The starting design was an antibody Fv modelled against an NfeD-like C-terminal domain-containing protein from a Chloroflexota bacterium.

Target sequence: MLRQAESSESFSLQDMVGSTGRVSVAIPANKFGTVMISFAGASHNMTATADDEIAAGKQVKVVSVAGTNLVVTPTSVATNEGARSDA

Starting design: VH: QVHLVQSGSELKKPGASVKVSCKASGYISPWSTFKWVRQAPGQGLEWMGWILRVTGERAYAQGFTGRFVFSLDTSVDTAFLEISSLKTEDTGIYYCATRDPSGDPGYFNFSGDRMVWGRGTLVTVSS VL: QSVLTQPPSASGTPGQSVNISCSGSSSNIGLYSVYWYQQLPGTAPKLLIYRNDERPSGVPDRFSGSKSDTSASLAISGLRSEDEADYYCATKDDDSEIWLFGGGTKLTVL

Computed backbone of the complex, before any changes:
């Protein structure tokens, strides 16, 4: 059976929503930085923005796309839902 | 422009719960966060944390990881803060804040210069 | 503990200038942009300065911000009685990914 291994990759940026990665160039307030996103077995260096500034090296998740840019947020910290001690 | 309308004052006894609402009117971008800030009587501002509108993911500042829960109803663009097992120390004004994208250039949908705040909700906890 | 330290009070007379300081550390001011908020009595805070030294539209140019190393400063020139308010610096904390506020400075205009 022959599926051609199409490396033309018809990935849309929307397909990256939910992917995780790391900030490679800091995302300053009101400006763009870059992120390295793991997607489809490869690393992709992408232009990204965020609601708040994010320092280089921070872990992020793609939450949306704005034009040709990814929108990212820091990986979530623990929430209250998991934190109960009594039964 | 974005406006935030918060629910009215609450008077509660210790041990009760309260749920403060923050309804947005106007356009809010999907990747904006709703931020919560507490101000105890005569005290400064304390950043409590945020909830991401598009996913419902949340982050809490260190003093707020227990009895405080952020939530959303995206069908009516409303954020909520619930405080359980109220203590007298929870008395204060609770503000919500978010970004207002109106008036921005169309190419950049983030900025600290467009934070809008609700008027605050006074929560009083006393016997 | 990450803390932003401001003087608890400041004062001036109409027409003069005042500076309000904000001291932090390499994990906050040294790494992230500083914001300033004005809180008039009985009202919600209002953004006054963002990204260290930029003003939102509608904020007069007599308000200016600066940052050096791990400290920031809000300068108010040409003081007016309506400037009497509490002023808070704020920045992101590297360890928690949450914002910090300074303790606030009560400005009195005499």
């Amino acid at each position: 059976m022959l599926r051609q291994a199409e490396s033309s990759e018809s990935f849309s940026l929307q397909d990256m929503v939910g992917s995780t990665g790391r900030v490679s160039v800091a995302i300053p307030a009101n400006k763009f930085g870059t992120v390295m996103i793991s997607f489809a077995g490869a690393s992709h260096n992408m232009t990204a923005t965020a609601d708040d500034e994010i320092a280089a090296g921070k872990q992020v998740k793609v939450v949306s796309v704005a034009g040709t840019n990814l929108v990212v947020t820091p990986t979530s910290v623990a929430t209250n839902e998991g934190a109960r001690s009594d039964a | 422009q974005v406006h935030l309308v918060q629910s009215g004052s609450e008077l509660k006894k210790p041990g009760a719960s309260v749920k403060v609402s923050c309804k947005a009117s106007g356009y809010i971008s999907p990747w904006s966060t709703f931020k919560w800030v507490r101000q105890a009587p005569g005290q400064g501002l304390e950043w409590m944390g945020w909830i991401l509108r598009v996913t419902g993911e949340r982050a809490y500042a260190q003093g707020f990881t227990g009895r405080f829960v952020f939530s959303l109803d995206t069908s009516v663009d409303t954020a909520f803060l619930e405080i359980s097992s109220l203590k007298t120390e929870d008395t204060g004004i609770y503000y919500c804040a978010t970004r207002d994208p109106s008036g921005d250039p169309g190419y950049f949908n983030f900025s600290g210069d467009r934070m809008v705040w609700g008027r605050g909700t006074l929560v009083t906890v006393s016997s | 503990q990450s803390v932003l330290t401001q003087p608890p009070s400041a004062s001036g007379t109409p027409g003069q200038s005042v500076n309000i300081s904000c001291s932090g550390s390499s994990s906050n001011i040294g790494l992230y942009s500083v914001y300033w908020y004005q809180q008039l009595p009985g009202t919600a805070p209002k953004l006054l300065i963002y990204r260290n030294d930029e003003r939102p539209s509608g904020v007069p140019d007599r308000f200016s911000g600066s940052k050096s190393d791990t400290s920031a400063s809000l300068a108010i020139s040409g003081l007016r009685s309506e400037d009497e308010a509490d002023y808070y610096c704020a920045t992101k904390d590297d360890d928690s990914e949450i914002w910090l506020f300074g303790g606030g400075t009560k400005l009195t205009v005499l």

Nothing here was measured: the structures and all verdicts on binding came from computation. Numbering runs sequentially along each chain. Antibody residues are marked VH or VL, and unmarked residues belong to the target.

The Fv sat over an acidic target loop. VH Lys35 and VH Arg99 formed salt bridges with Asp51, and VH Lys35 formed another with Asp52. VH Thr33 hydrogen-bonded to Asp51, VL Trp99 to Asp52, and VL Ser33 to Glu53. On the neighbouring strands, VH Trp31 covered Ala66 and Val71, CDR-H2 gathered around Val63, and acidic antibody side chains met Lys58 and Lys61. CDR-H3 lay along a second loop, from Asn30 to Phe32.

## Round 1: VH 110

VH Phe110Ile replaced a CDR-H3 ring that rested against Asn30, Lys31 and Thr49. The substitution was predicted to be neutral and was not kept. Isoleucine touched Phe32 instead, so one modest packing arrangement may simply have stood in for another.

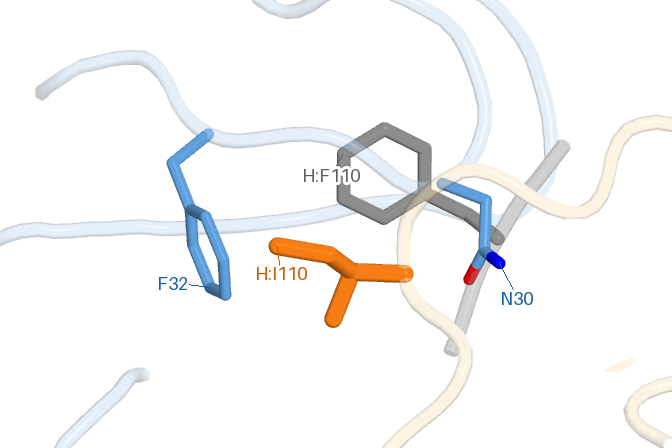
VH Phe110Ile near Asn30 and Phe32, with the old binder laid onto the new pose, the old side chain gray, the new one orange and target residues blue. The close-ups each come from a single predicted structure, whose polar contacts are dashed; the text goes by what most predictions agree on, which may be fewer bonds.

## Round 2: VH 32

VH Ser32Glu put a longer, acidic side chain in CDR-H1, where serine had only grazed Asp51. The result was a large predicted loss, and serine stayed. The variant could not be placed on the target with confidence, so its contacts were uncertain. Repulsion from Asp51, or crowding beside the hydrogen bonds of VH Thr33, would be a plausible cause.

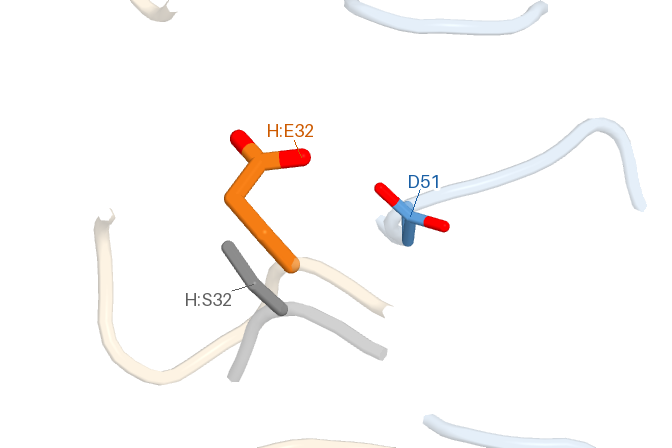
VH Ser32Glu beside Asp51.

## Round 3: VH 111

VH Ser111Ile changed a CDR-H3 residue with no consistent target contact. It was expected neither to help nor to hurt, and was set aside. Isoleucine brushed Lys31 while VH Phe110 lost its packing against Asn30, apparently a minor exchange.

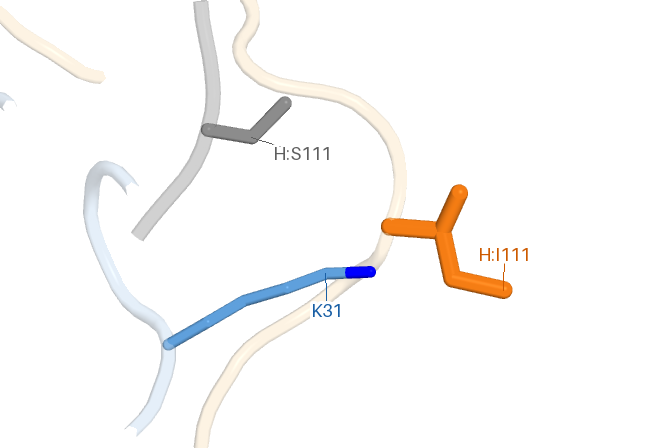
VH Ser111Ile near Lys31, with the old binder laid onto the new pose.

## Round 4: VH 110 and 111

VH Phe110Ser and VH Ser111Tyr together moved the aromatic ring along by one position. The phenylalanine had touched Asn30, Lys31 and Thr49, while the serine had no regular partner. The pair was predicted to be neutral and was dropped. The new serine only skimmed Lys31, tyrosine found no lasting contact, and VL Glu97 picked up packing against Val77. This stretch of CDR-H3 seemed to depend little on its side chains.

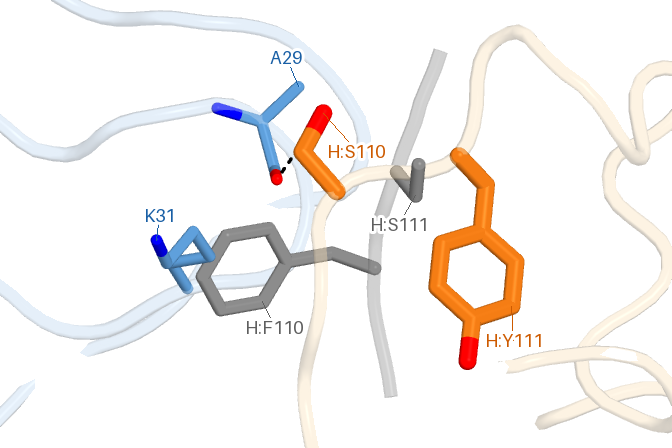
VH Phe110Ser and VH Ser111Tyr near Ala29 and Lys31, with the old binder laid onto the new pose.

## Round 5: VL 92

VL Lys92Ile removed a CDR-L3 lysine that hydrogen-bonded to the backbone of Glu53. This was a predicted gain, and the variant became the working design. Isoleucine packed against Glu53. Despite its acidic surroundings, the lysine had formed no salt bridge, so the cost of stripping water from its charge may have outweighed its hydrogen bond. A nonpolar side chain could fill the space without that cost.

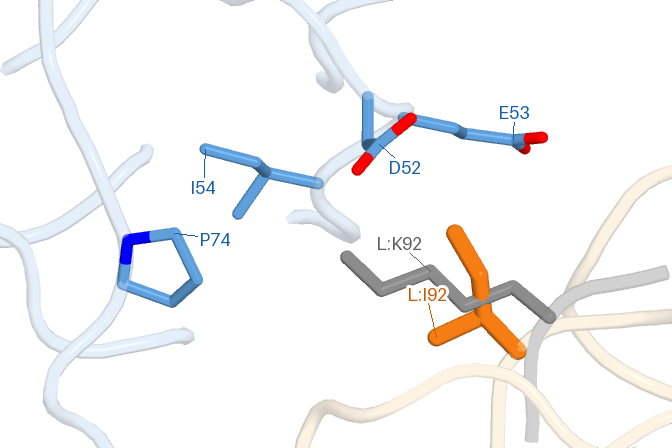
VL Lys92Ile with Asp52, Glu53, Ile54 and Pro74.

## Round 6: VL 32

VL Tyr32Gly took away a CDR-L1 ring that lay across Glu53, Ile54 and Ala55. The substitution was expected to hurt, and tyrosine was retained. Glycine kept only a faint contact with Glu53. The likely cause was the loss of a broad surface covering the loop, perhaps compounded by glycine's flexibility.

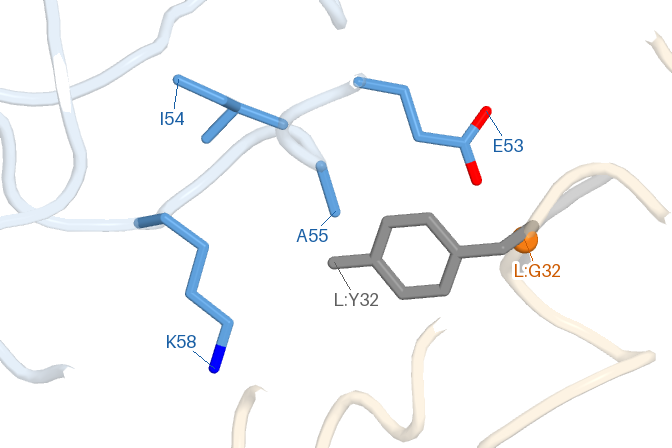
VL Tyr32Gly with Glu53, Ile54, Ala55 and Lys58.

## Round 7: VH 55

VH Thr55Leu enlarged a CDR-H2 side chain resting on Val63. Predicted binding was essentially unchanged, so threonine remained. Leucine also touched Val63, and packing appeared between VH Leu52 and Thr73 and between VH Val54 and Val63. Both contacts had been present in the starting model, which suggested that they came and went easily.

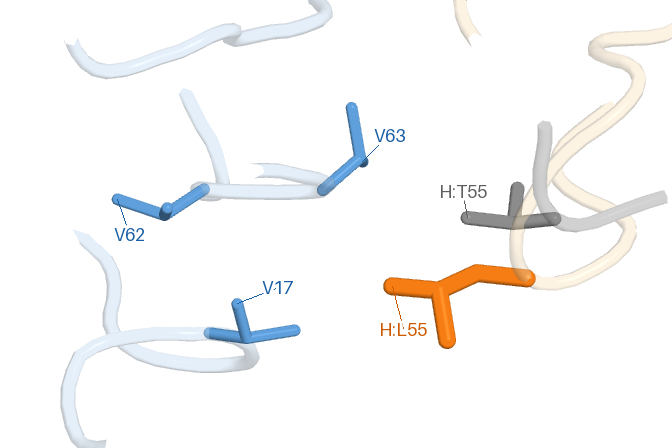
VH Thr55Leu with Val17, Val62 and Val63.

## Round 8: VL 51

VL Arg51Asn replaced a CDR-L2 arginine that hydrogen-bonded to the backbone of Ala29 and pressed against the similarly charged Lys31. The change was predicted to be neutral and was not adopted. Asparagine scarcely reached Lys31. Relief from repulsion may have balanced the lost hydrogen bond and packing.

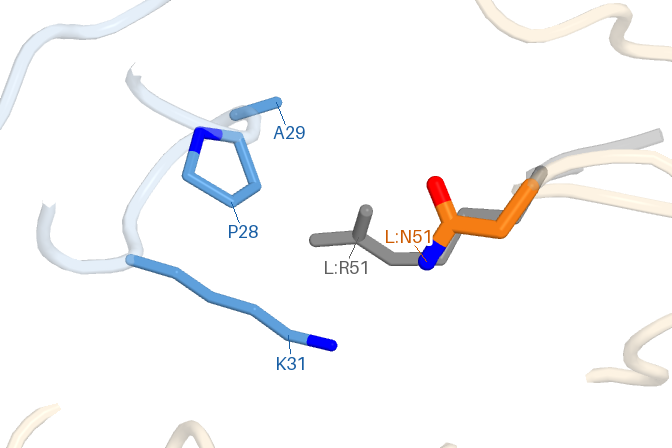
VL Arg51Asn with Pro28, Ala29 and Lys31.

## Round 9: VL 96

VL Ser96Ala removed the hydroxyl from a CDR-L3 residue in marginal contact with Val77. Neither a gain nor a loss was predicted, and the working design stood. Alanine had no stable partner, and the pose shifted, with Lys58 losing its hydrogen bond to the VL Asp94 backbone and its packing against VL Glu97. The contacts did not explain why those losses were tolerated.

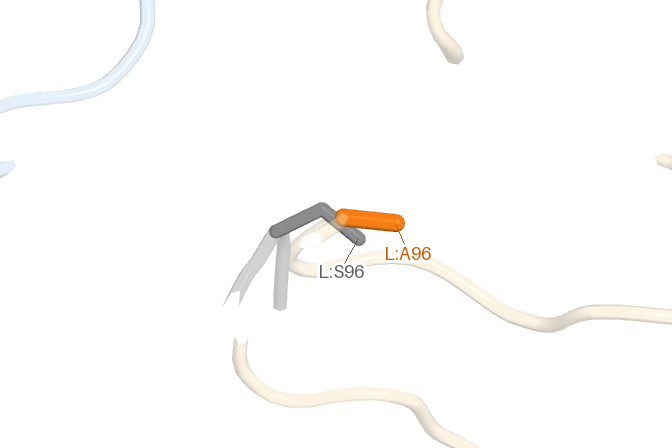
VL Ser96Ala, with the old binder laid onto the new pose and no target residue close enough to draw.

## Round 10: VL 95

VL Asp95Val removed a negative charge from a CDR-L3 position that did not reliably touch the target. It was expected to make little difference and was discarded. Valine made no steady contact either, probably leaving the new chemistry nothing to act on.

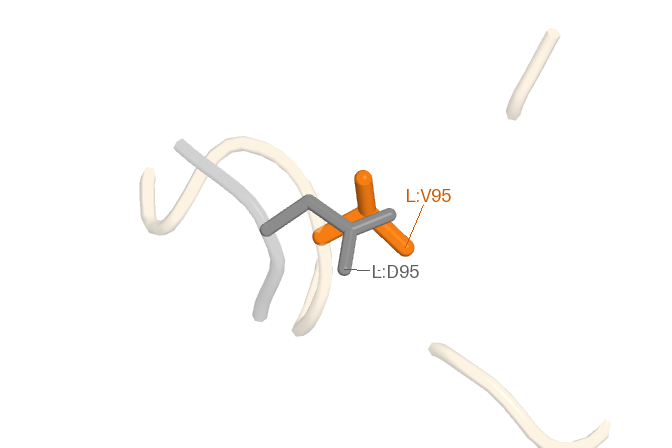
VL Asp95Val, with no target residue close enough to draw.

## Round 11: VH 110

VH Phe110Trp introduced a larger ring. In the working design, the phenylalanine packed against Asn30 and hydrogen-bonded to it through its own backbone. The prediction was neutral, and phenylalanine stayed. Tryptophan held no consistent contact, although VH Val54 gained packing against Val63. The link to Asn30 appeared to be dispensable.

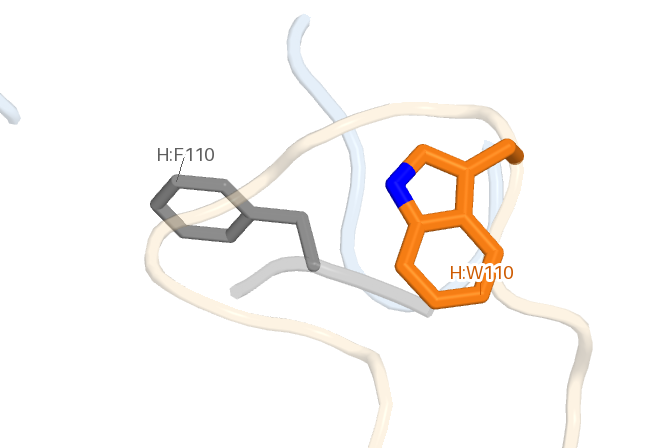
VH Phe110Trp, with the old binder laid onto the new pose and no target residue close enough to draw.

## Round 12: VH 110

VH Phe110Pro constrained the backbone at the same position, where phenylalanine had its packing and backbone hydrogen bond with Asn30. This too was predicted to be neutral and was left out. Proline did not engage the target, and VH Val54 again met Val63. Tolerance of such different residues suggested that VH 110 contributed little.

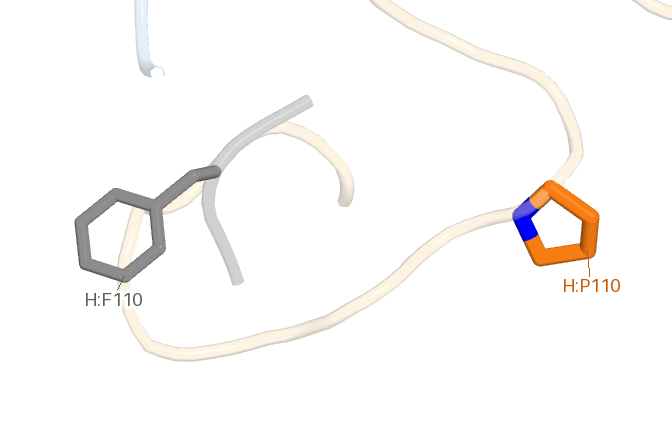
VH Phe110Pro, with the old binder laid onto the new pose and no target residue close enough to draw.

## Round 13: VL 97

VL Glu97Asn shortened and neutralised a CDR-L3 side chain that formed a salt bridge with Lys58 and packed against both Lys58 and Pro74. It was predicted to be beneficial and joined VL Ile92 in the working design. In a shifted pose, asparagine hydrogen-bonded to Lys58 and still touched Pro74. VL Asp94 was also available to pair with Lys58, so a compact neutral partner may have suited it better than a second acid.

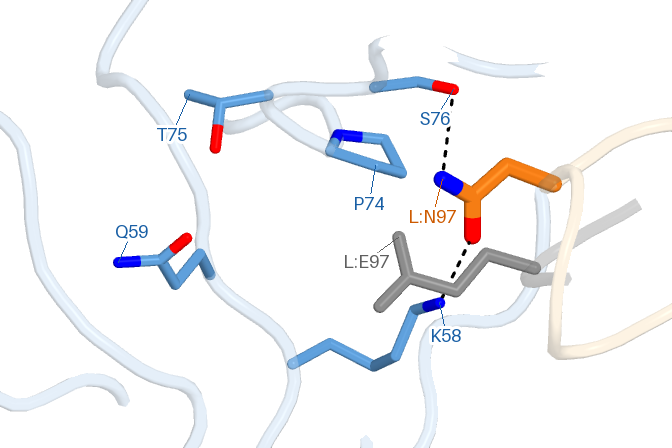
VL Glu97Asn with Lys58, Gln59, Pro74, Thr75 and Ser76.

## Round 14: VH 99 and 104

VH Arg99His and VH Asp104Pro were made together in CDR-H3. The arginine had formed a salt bridge with Asp51 and packed against Asn30, and the aspartate had hydrogen-bonded to Asn30. The combination was expected to help, and both substitutions were carried forward.

The pose moved. Histidine packed against Asp51 and hydrogen-bonded to its backbone and to Asp52. Proline had no steady target contact, while the VH Gly112 backbone gained a hydrogen bond to Asn30. Histidine may have fitted the acidic loop more closely, and proline may have stiffened CDR-H3, but neither was tested alone.

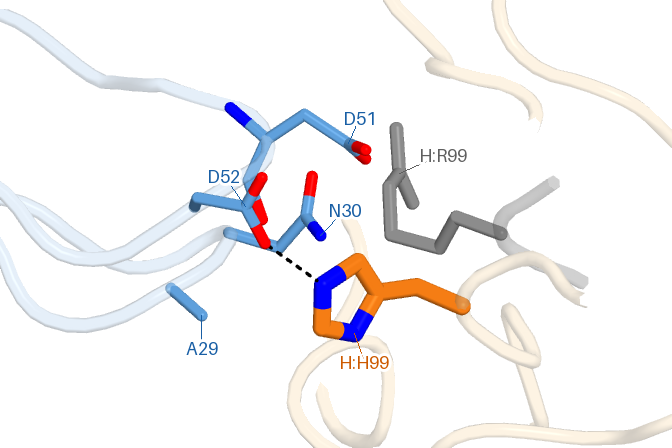
VH Arg99His with Ala29, Asn30, Asp51 and Asp52.

## Round 15: VH 57

VH Glu57Asp shortened the CDR-H2 acid paired with Lys61. No real change in binding was predicted, so glutamate was kept. Aspartate preserved the salt bridge, and VL Asn97 added a hydrogen bond to Ser76. The flexible lysine could presumably reach an acid of either length.

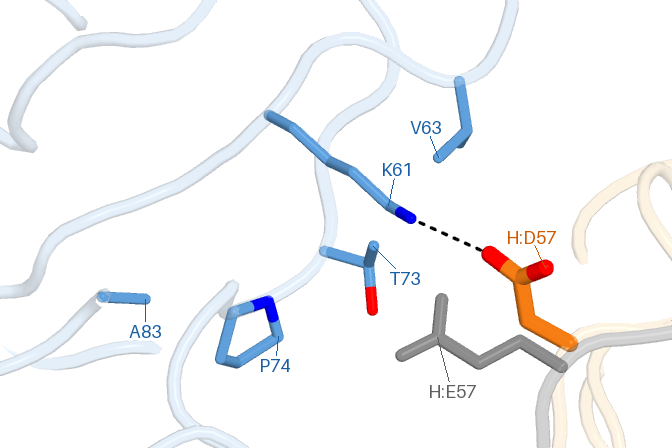
VH Glu57Asp with Lys61, Val63, Thr73, Pro74 and Ala83.

## Round 16: VH 52 and VL 97

VH Leu52Ile altered the branching of a CDR-H2 side chain lying on Val63 and Thr73. Alongside it, VL Asn97Ala trimmed the residue that hydrogen-bonded to Lys58 and touched Pro74. The pair was predicted to be deleterious, and neither was kept.

Isoleucine retained only Thr73, and alanine only Pro74. The pose shifted, bringing VH Ala59 against Val77 and VH Tyr60 against Asn80, evidently without enough compensation. The lost Val63 packing, the lost Lys58 hydrogen bond or both could have been responsible.

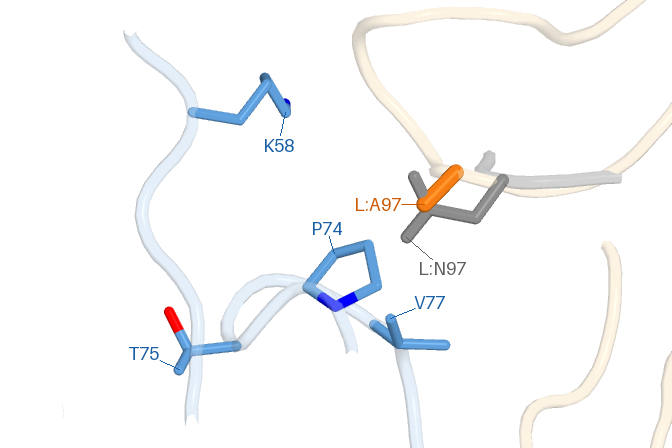
VL Asn97Ala with Lys58, Pro74, Thr75 and Val77.

## The final design

The best design overall came from round 14 and carried VL Lys92Ile, VL Glu97Asn, VH Arg99His and VH Asp104Pro. It represented a large predicted gain over the start, with moderate confidence in the modelled interface.

Final design: VH: QVHLVQSGSELKKPGASVKVSCKASGYISPWSTFKWVRQAPGQGLEWMGWILRVTGERAYAQGFTGRFVFSLDTSVDTAFLEISSLKTEDTGIYYCATHDPSGPPGYFNFSGDRMVWGRGTLVTVSS VL: QSVLTQPPSASGTPGQSVNISCSGSSSNIGLYSVYWYQQLPGTAPKLLIYRNDERPSGVPDRFSGSKSDTSASLAISGLRSEDEADYYCATIDDDSNIWLFGGGTKLTVL

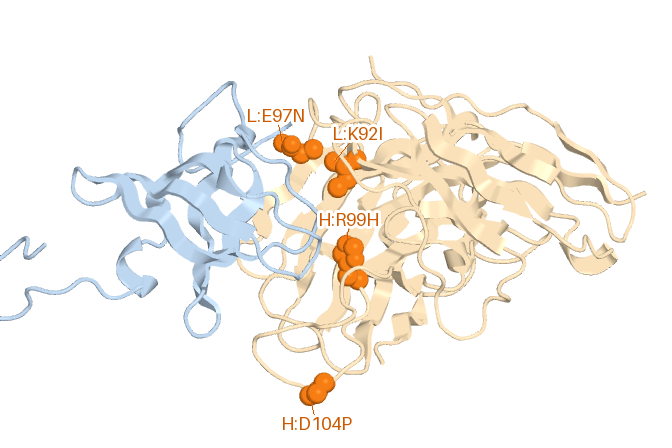
The whole final complex, with the target pale blue, the binder pale orange and the side chains that differ from the start as orange spheres.

## What the target wants

The predictions favored close coverage of the loop from Asp51 to Ala55, with a broad ring at VL 32 and nonpolar isoleucine at VL 92. Histidine at VH 99 was favored together with proline at VH 104. VH Thr33, VH Lys35, VL Ser33 and VL Trp99 supplied further polar contacts to this loop, though none was varied.

On the strands, the models favored a neutral hydrogen-bonding residue at VL 97, beside the salt bridge from VL Asp94 to Lys58, and accepted either acid at VH 57 opposite Lys61. VH Trp31, which was never varied, and VH Leu52 provided hydrophobic cover. Substitutions at VH 55, 110 and 111 and at VL 51, 95 and 96 offered no predicted advantage.

The predictions argued most strongly against glutamate at VH 32, next to Asp51. They also disfavored stripping the ring from VL 32 and combining isoleucine at VH 52 with alanine at VL 97. Opposite charge alone was a poor guide here, since every predicted gain involved giving up a charged side chain near an oppositely charged part of the target.